# Nanobody substitutions against a mannose-6-phosphate isomerase-like protein

The target was a mannose-6-phosphate isomerase-like protein of the cupin superfamily.

Target sequence: MGERFQVKRIQVKPRAKLSVQLHRHRAEHWVVVQGVAEVLNGDKTMTLLENESTYIPIGAKHALSNPSDTELLEIIEVQTGSYLGEDDIVRFEDDYGRV

Starting nanobody, numbered sequentially along the chain: QVQLVESGGGPVEAGGSLRLSCAASGRTSSTIIMAWFRQAPGKEREFLSVLVLGVTPISIADSVKGRFTMSRDPAKITVYLQMNGLKPEDTAVYYCAALQLGNEEETEQTLKFDDWGQGTQVTVSS

Co-folded model of the target and the binder:
């Protein structure tokens, strides 16, 4: 039985992208602490600036990319849910790169 | 390396409100993350809310969404948990926790809250 929360720091280099994914048992809270994020959250796409955040519900497709040519993107991700194992991930190979 | 002191707990009747505070002191980095947790007897510690200092938006757990609100004192490293509409199931020890971001360059890094307060008891009578 694991904890019901986990915090990660995620750094995304200029022009880099993380894969489109979803999680079956956890939600995520993303807070931008440096740079600019382009975010897919379910059916919505949005741009998050420093000090902005978004909530990603359980089961929602999401993706994170750094549109800057020069600046690092850094976010804090708080995971909450009944199961936080690293194997709780469904990755999608389209749009934001291959896993 | 951050000392945390919670206050504001105590007995309260169902439907009532309490405001907890957590004051941080000691050595801090440029970025600090503070969070509220609670632990009811015989249960696992439950995440309630998190705030990154310098950022207004706050994440809050679904179980208390709409009733609990986290905020900060803009002049100090002090965070608050405003608890409204309290229920007997909210009875627990409430903890403040903190972690500080380092300068590590990693694509993805799991962080742990290393600094915890002693906790403040909230007891909700029916």
């Amino acid at each position: 039985m694991g904890e019901r929360f986990q915090v990660k720091r995620i750094q995304v280099k200029p022009r880099a992208k993380l894969s489109v994914q979803l999680h079956r048992h956890r939600a995520e809270h993303w807070v931008v602490v440096q740079g600019v994020a382009e975010v897919l959250n379910g059916d919505k796409t949005m741009t998050l600036l420093e000090n902005e955040s978004t909530y990603i519900p359980i089961g929602a497709k999401h993706a994170l990319s750094n549109p800057s040519d020069t600046e690092l993107l850094e976010i804090i991700e708080v995971q909450t849910g009944s199961y936080l194992g690293e194997d709780d991930i469904v990755r999608f190979e389209d749009d934001y790169g291959r896993v | 390396q951050v000392q945390l002191v919670e206050s504001g707990g105590g007995p309260v009747e169902a439907g009532g409100s309490l405001r907890l505070s957590c004051a941080a002191s000691g050595r801090t980095s440029s970025t600090i993350i503070m969070a509220w947790f609670r632990q009811a007897p015989g249960k696992e510690r439950e995440f309630l809310s998190v705030l990154v200092l310098g950022v207004t938006p706050i994440s809050i757990a679904d179980s208390v969404k709409g009733r609990f609100t986290m905020s900060r004192d803009p002049a100090k490293i002090t965070v608050y948990l405003q608890m409204n509409g309290l229920k007997p199931e909210d009875t627990a020890v409430y903890y403040c926790a903190a972690l500080q971001l380092g300068n590590e360059e990693e694509t993805e890094q799991t962080l742990k809250f290393d600094d915890w307060g002693q906790g403040t008891q909230v007891t909700v009578s029916s």

All structures and binding effects are computed estimates that only experiments could confirm.

## The base of CDR3 and the CDR2 loop

The first mutant combined Leu99→Trp and Leu111→Phe in the binder's CDR3. Leu99 had no persistent target contact, while Leu111 paired its backbone with the target's Val7 and lay against Val7 and Arg9. The mutant was predicted to grip less firmly than the template (the best design so far, here the starting nanobody). It could not be placed reliably on the target, perhaps because one or both rings crowded the loop.

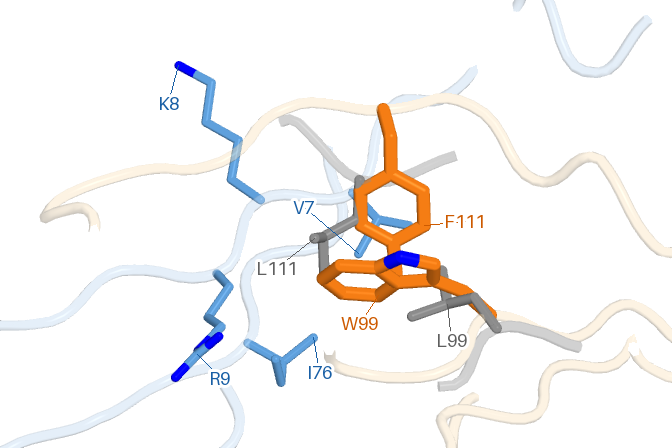
Leu99→Trp and Leu111→Phe near target Val7, Lys8, Arg9 and Ile76, with old side chains gray, new ones orange and target residues blue. Here and below, any dashes link polar atoms that lie close in one sampled model; the text follows the consensus of the predictions, so the two can differ.

Leu99→Gly removed that same non-contacting side chain and gave a worse predicted binder. The binding mode was again uncertain, suggesting that Leu99 may support CDR3 from within the nanobody.

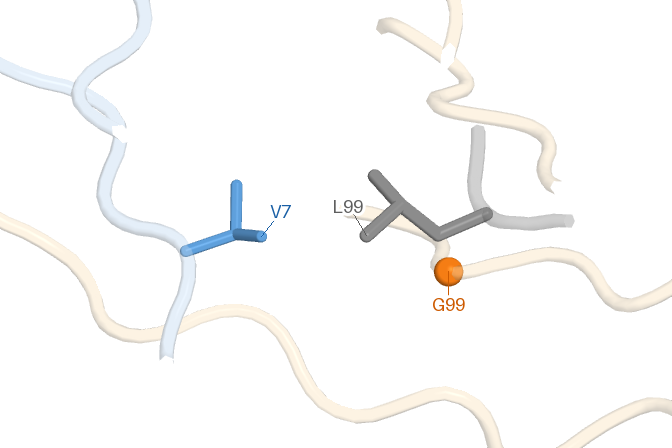
Leu99→Gly near target Val7.

Val55→Ala shortened a CDR2 residue that rested on the target's Val31 and Asn51. Per the model, binding moved upward, and this mutant became the template. Ala55 made no lasting contact, and binder Phe113 left the target's Phe5. These losses do not explain the gain, though a smaller residue may have let CDR2 settle more easily.

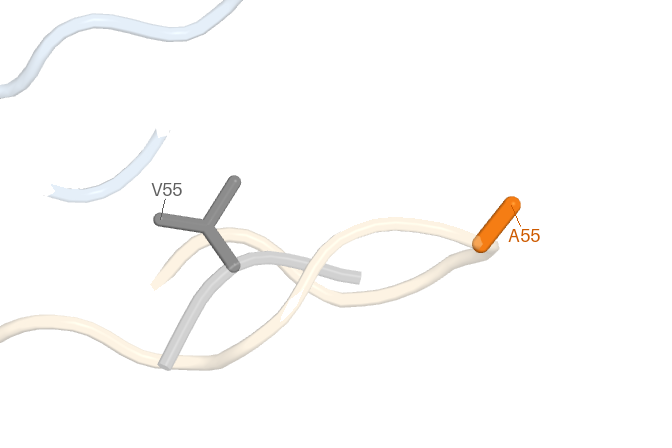
Val55→Ala, with the old binder overlaid on the new pose and no target residue close enough to draw.

## CDR3 along the target's Phe5–Gln11 strand

Gly102→Ser and Phe113→Leu altered a backbone hydrogen-bond partner of the target's Arg9 and a ring lying against its Val7, respectively. The pair seemed to diminish predicted affinity sharply, and no dependable complex emerged. The loop may need glycine's conformational freedom, the ring's bulk, or both.

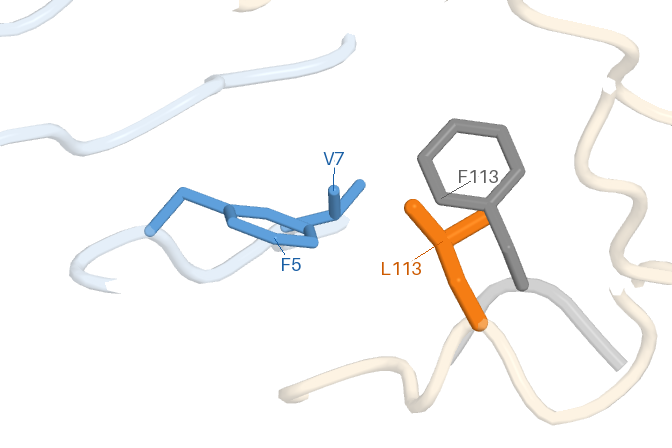
Phe113→Leu near target Phe5 and Val7.

Glu108→Lys reversed a charge that lay against the target's Lys8 in a salt bridge, though also near its like-charged Glu86. With it in place, the binder was predicted to underperform the template by a wide margin. Its position was unresolved, but repulsion between the new lysine and Lys8 was a plausible cause.

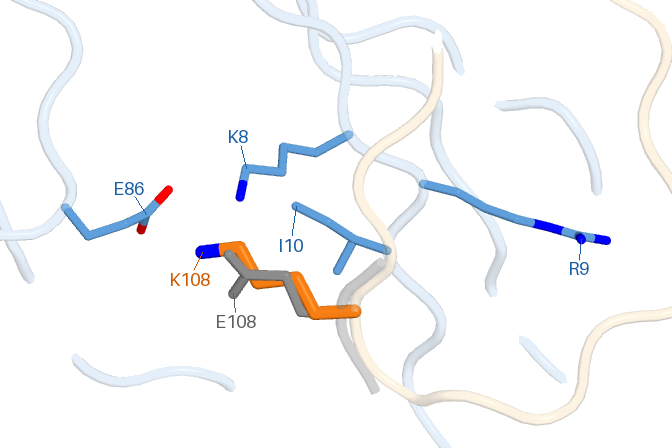
Glu108→Lys near target Lys8, Arg9, Ile10 and Glu86.

Glu104→Lys replaced a residue that formed a salt bridge with the target's Arg9 and a backbone hydrogen bond to Gln11. The modelled grip was less firm than the template's. Lys104 still leaned on Arg9 but made neither polar interaction, and binder Glu106 also lost its backbone hydrogen bond to Gln11. The acid probably helped hold this stretch against the strand.

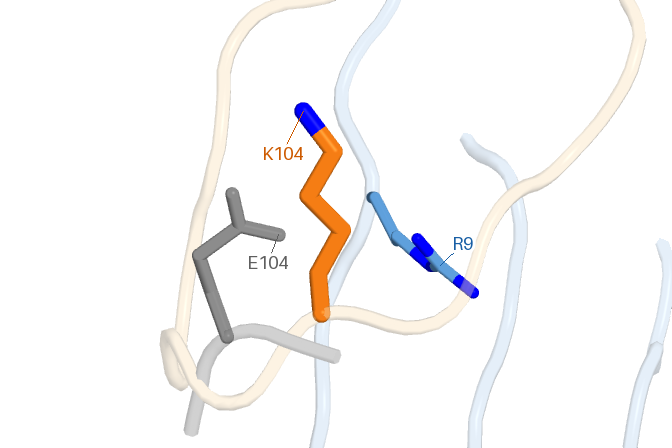
Glu104→Lys beside target Arg9.

Leu101→Gly and Gly102→Lys were made together, where Leu101 touched the target's Arg9 and Val33 and the Gly102 backbone bonded to Arg9. The result was a much worse predicted binder with no well-defined placement. Lost nonpolar contact, restricted backbone geometry or added positive charge near Arg9 could each have contributed.

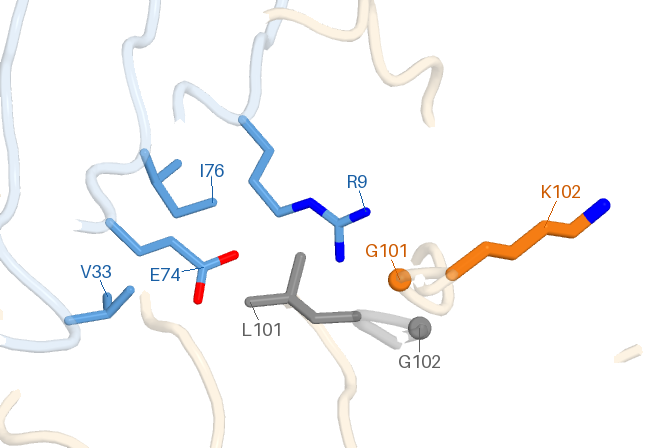
Leu101→Gly and Gly102→Lys near target Arg9, Val33, Glu74 and Ile76.

## CDR1, CDR2 and the contacts around Arg9

Ile32→Tyr changed a CDR1 residue with no stable target contact. Computed binding moved downward. Tyr32 also stayed clear of the target, while binder Ile58 gained a backbone hydrogen bond to the target's Ser53, so the contacts did not account for the decline.

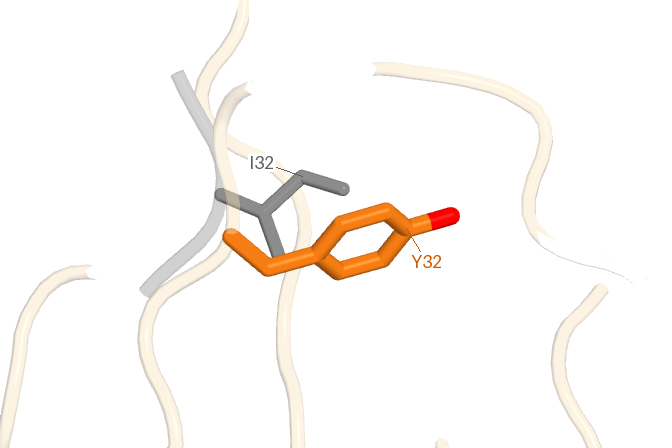
Ile32→Tyr, with no target residue close enough to draw.

Thr56→Leu was paired with Glu104→Lys. Thr56 grazed the target's Glu50 and Asn51, and Glu104 engaged Arg9 and Gln11. The pair appeared to lower predicted affinity. Leu56 found no regular partner, Lys104 only rested on Arg9, and binder Glu106 again lost its bond to Gln11. The resemblance to Glu104→Lys alone suggested that the charge reversal was largely responsible.

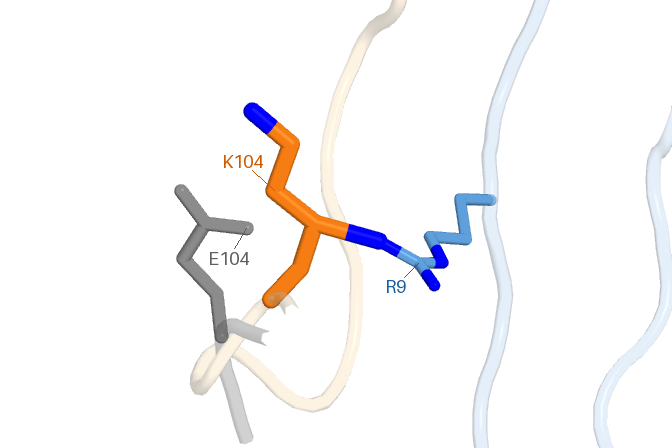
Glu104→Lys beside target Arg9 in the double mutant.

Ser59→Asn and Leu111→Phe combined a change at a light contact with the target's Asn51 and Ser53 with one at the backbone partner of its Val7. This binder fell far short of the template in the prediction and could not be positioned with confidence. Both mutants containing Phe111 had thus fared poorly, although that substitution was never tested alone.

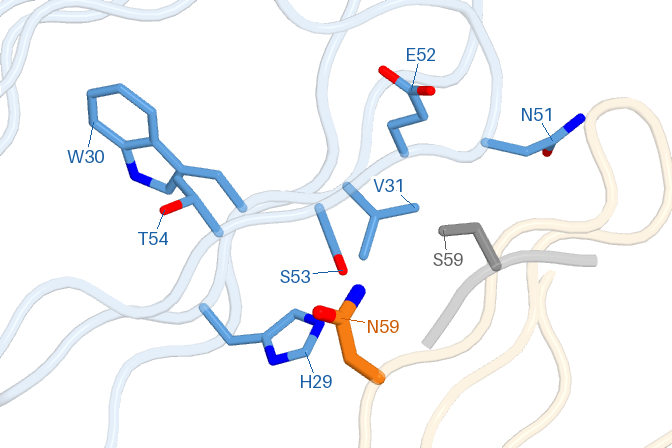
Ser59→Asn overlaid on the earlier design's pose, near target His29, Val31, Asn51 and Ser53.

Leu101→Lys put a charge on the side chain that touched the target's Arg9 and Val33. It yielded a binder expected to grip far less firmly, with an uncertain binding mode. Together with the earlier Gly101 mutant, this suggested a need for a nonpolar side chain here; lysine may additionally have been repelled by Arg9.

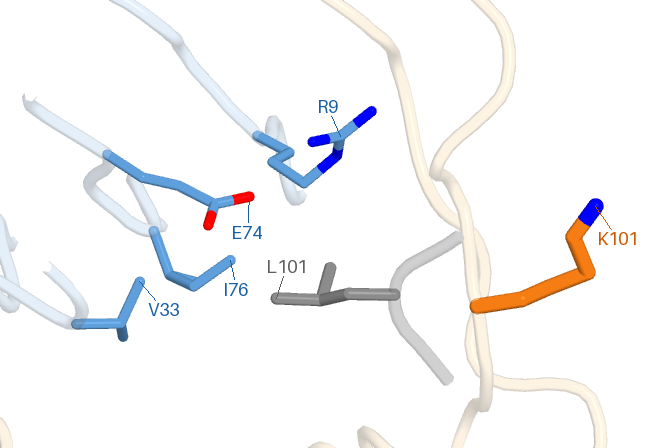
Leu101→Lys near target Arg9, Val33, Glu74 and Ile76.

Gly54→Asn and Ser59→Glu both lay in CDR2, where Gly54 had no sustained contact and Ser59 brushed the target's Asn51 and Ser53. They gave a much better predicted binder, which became the template. Asn54 only skimmed the target's Asn51, and Glu59 its His29. However, binder Phe47, Val52 and Leu53 gained contacts with target Phe5, Ile76 and Val33, respectively, while binder Phe113 left Val7. The benefit probably came indirectly, through better seating of neighboring hydrophobic residues.

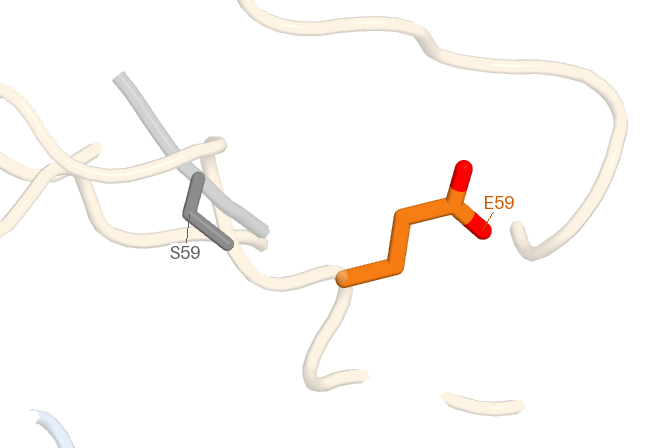
Ser59→Glu, with the old binder overlaid on the new pose and no target residue close enough to draw.

## The charged stretch of CDR3

Glu108→Lys was next combined with Phe113→Trp. In this template, Glu108 formed its salt bridge with the target's Lys8, and Phe113 lay on its Phe5. Modelled binding dropped steeply. Trp113 reached both Phe5 and Val7, and Lys108 touched Lys8 and Ile10, but the new lysine sat near the positive charges of the target's Lys8 and Arg26. Binder Glu104 also lost its salt bridge to Arg9. Repulsion likely outweighed any added packing, consistent with Glu108→Lys alone.

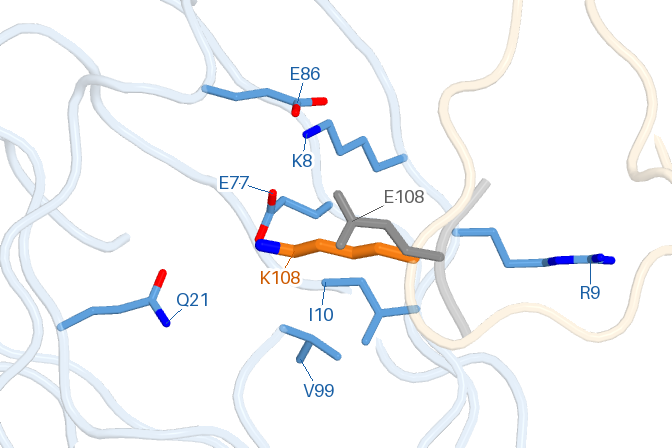
Glu108→Lys among target residues including Lys8, Arg9, Ile10 and Glu86.

Glu104→Trp and Gln109→Glu changed residues that both hydrogen-bonded to the target's Arg9, Gln109 partly through backbone pairing. Glu104 also supplied a salt bridge to Arg9 and a backbone bond to Gln11. Predicted affinity was greatly diminished, and the complex was poorly defined. An acid at position 109 apparently could not replace the one at 104, although the two effects were not separated.

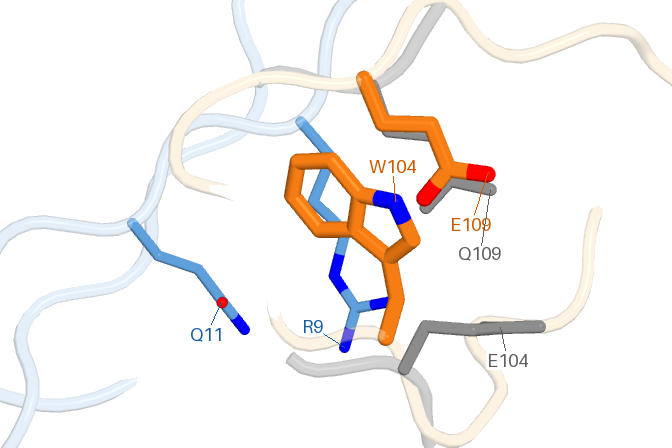
Glu104→Trp and Gln109→Glu near target Arg9 and Gln11.

Glu105→Asp shortened a residue at the fringe of the target's Gln11. The binder roughly matched the template in the model and was not carried forward. Asp105 kept both the charge and the faint contact, so length seemed unimportant here.

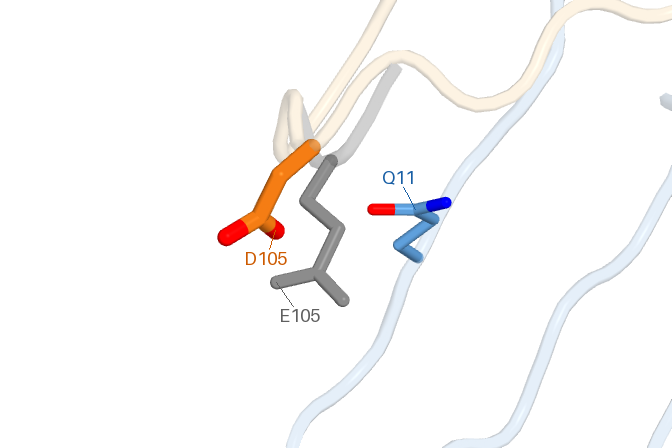
Glu105→Asp near target Gln11.

## The loops around Ile76 and the Lys8 contact

Ile33→Phe enlarged a CDR1 side chain that rested on the target's Ile76. The computed grip was far weaker than the template's, with no reliable placement. The ring was probably too bulky for a site that suited a branched aliphatic residue.

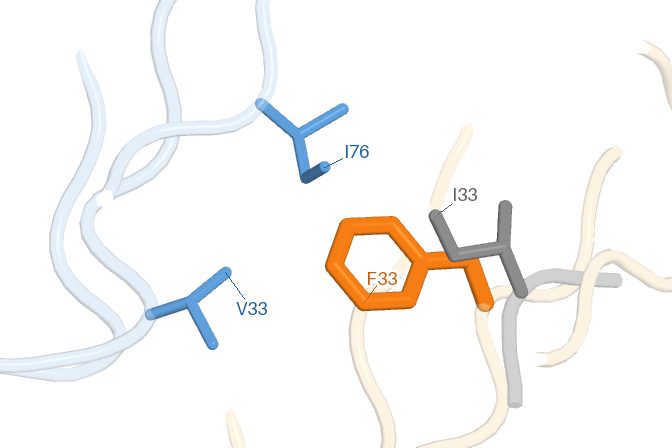
Binder Ile33→Phe near target Val33 and Ile76.

Asn54→Gly reverted a residue in slight contact with the target's Asn51, leaving binder Glu59 in place. It gave a worse predicted binder. Gly54 still grazed Asn51, but binder Leu53 and Phe113 lost their contacts with target Val33 and Phe5. Asn54 therefore contributed in this background, perhaps by favoring a CDR2 shape that presented Leu53 to the target.

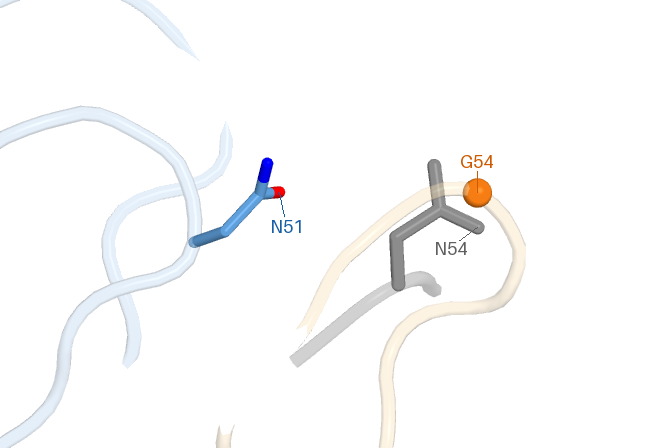
Asn54→Gly near target Asn51.

Thr31→Arg lengthened a CDR1 residue that had no consistent target contact. Per the model, binding rose, and the mutant became the template. Arg31 formed a salt bridge with the target's Glu74, and binder Ile60 gained a contact with its Thr80. The new ion pair likely outweighed the nearby like charge of the target's Arg9.

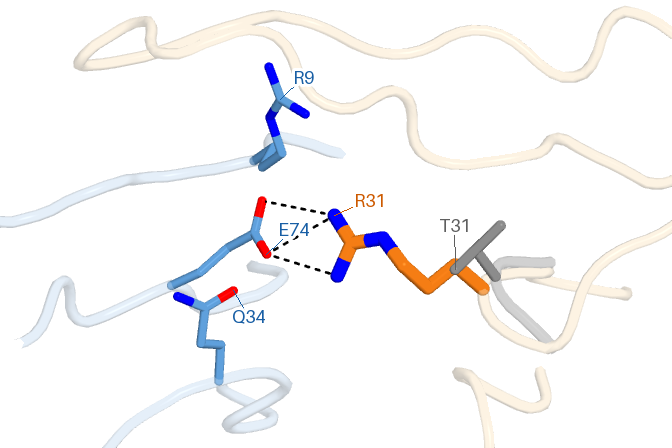
Thr31→Arg near target Arg9, Gln34 and Glu74.

Glu108→Asn and Thr110→Met changed the salt-bridge partner of the target's Lys8 and a residue resting on its Gln6. The pair seemed to leave predicted affinity intact, and the template was retained. Asn108 only brushed Lys8, Arg9 and Ile10, while Met110 touched both Gln6 and Lys8. The salt bridge was thus dispensable in this combination, possibly offset by methionine packing or by relief of repulsion from the target's Glu86.

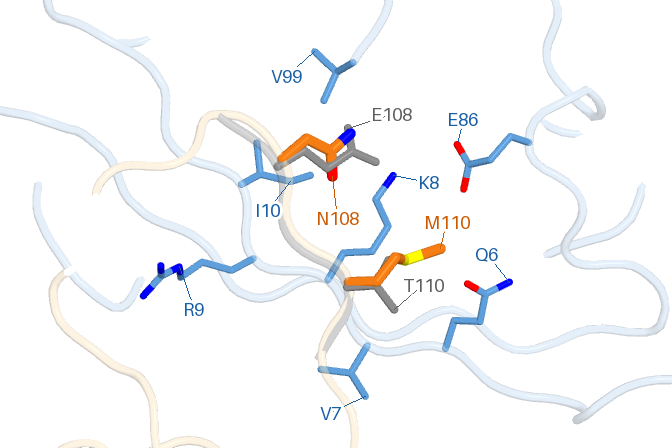
Glu108→Asn and Thr110→Met near target Gln6, Lys8, Arg9, Ile10 and Glu86.

## The interface as a whole

The best design carried Thr31→Arg, Gly54→Asn, Val55→Ala and Ser59→Glu. It was predicted to bind far better than the starting nanobody, with a confidently modelled interface.

Final sequence: QVQLVESGGGPVEAGGSLRLSCAASGRTSSRIIMAWFRQAPGKEREFLSVLVLNATPIEIADSVKGRFTMSRDPAKITVYLQMNGLKPEDTAVYYCAALQLGNEEETEQTLKFDDWGQGTQVTVSS

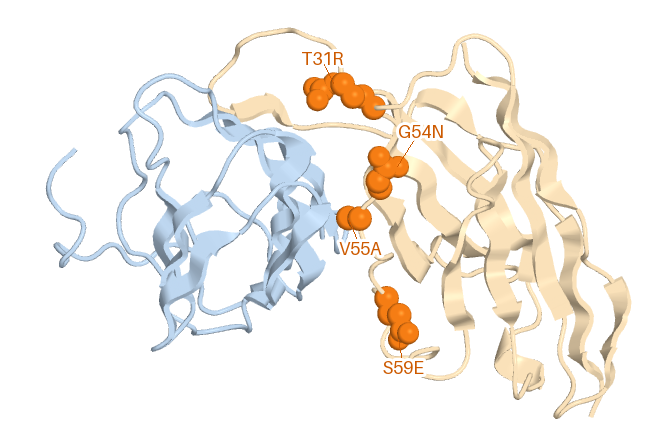
The final complex, with the target pale blue, the binder pale orange and side chains that differ from the start as orange spheres.

The predictions favored a CDR3 that paired its backbone with the target's Val7, Arg9 and Gln11 through binder Leu111, Gln109 and Thr107. No CDR3 substitution improved predicted binding. The preferred loop kept an acid at 104 for the target's Arg9, glycine at 102 and leucines at 99, 101 and 111, though positions 102 and 111 were changed only in combinations. Position 108 accepted glutamate or, alongside Met110, neutral asparagine, and 105 accepted either acid.

Beside that strand, the models favored hydrophobic cover: binder Ile33, Val52 and Leu101 on target Ile76, binder Leu53 on target Val33, and framework Phe37 and Phe47 on target Phe5. They also favored arginine at binder position 31 to reach the target's Glu74, a small residue at 55, and asparagine at 54 accompanied by Glu59, whose separate effect was untested. They disfavored lysine at binder positions 101, 104 and 108, near the target's Lys8 and Arg9, and aromatic replacements at 32 and 33.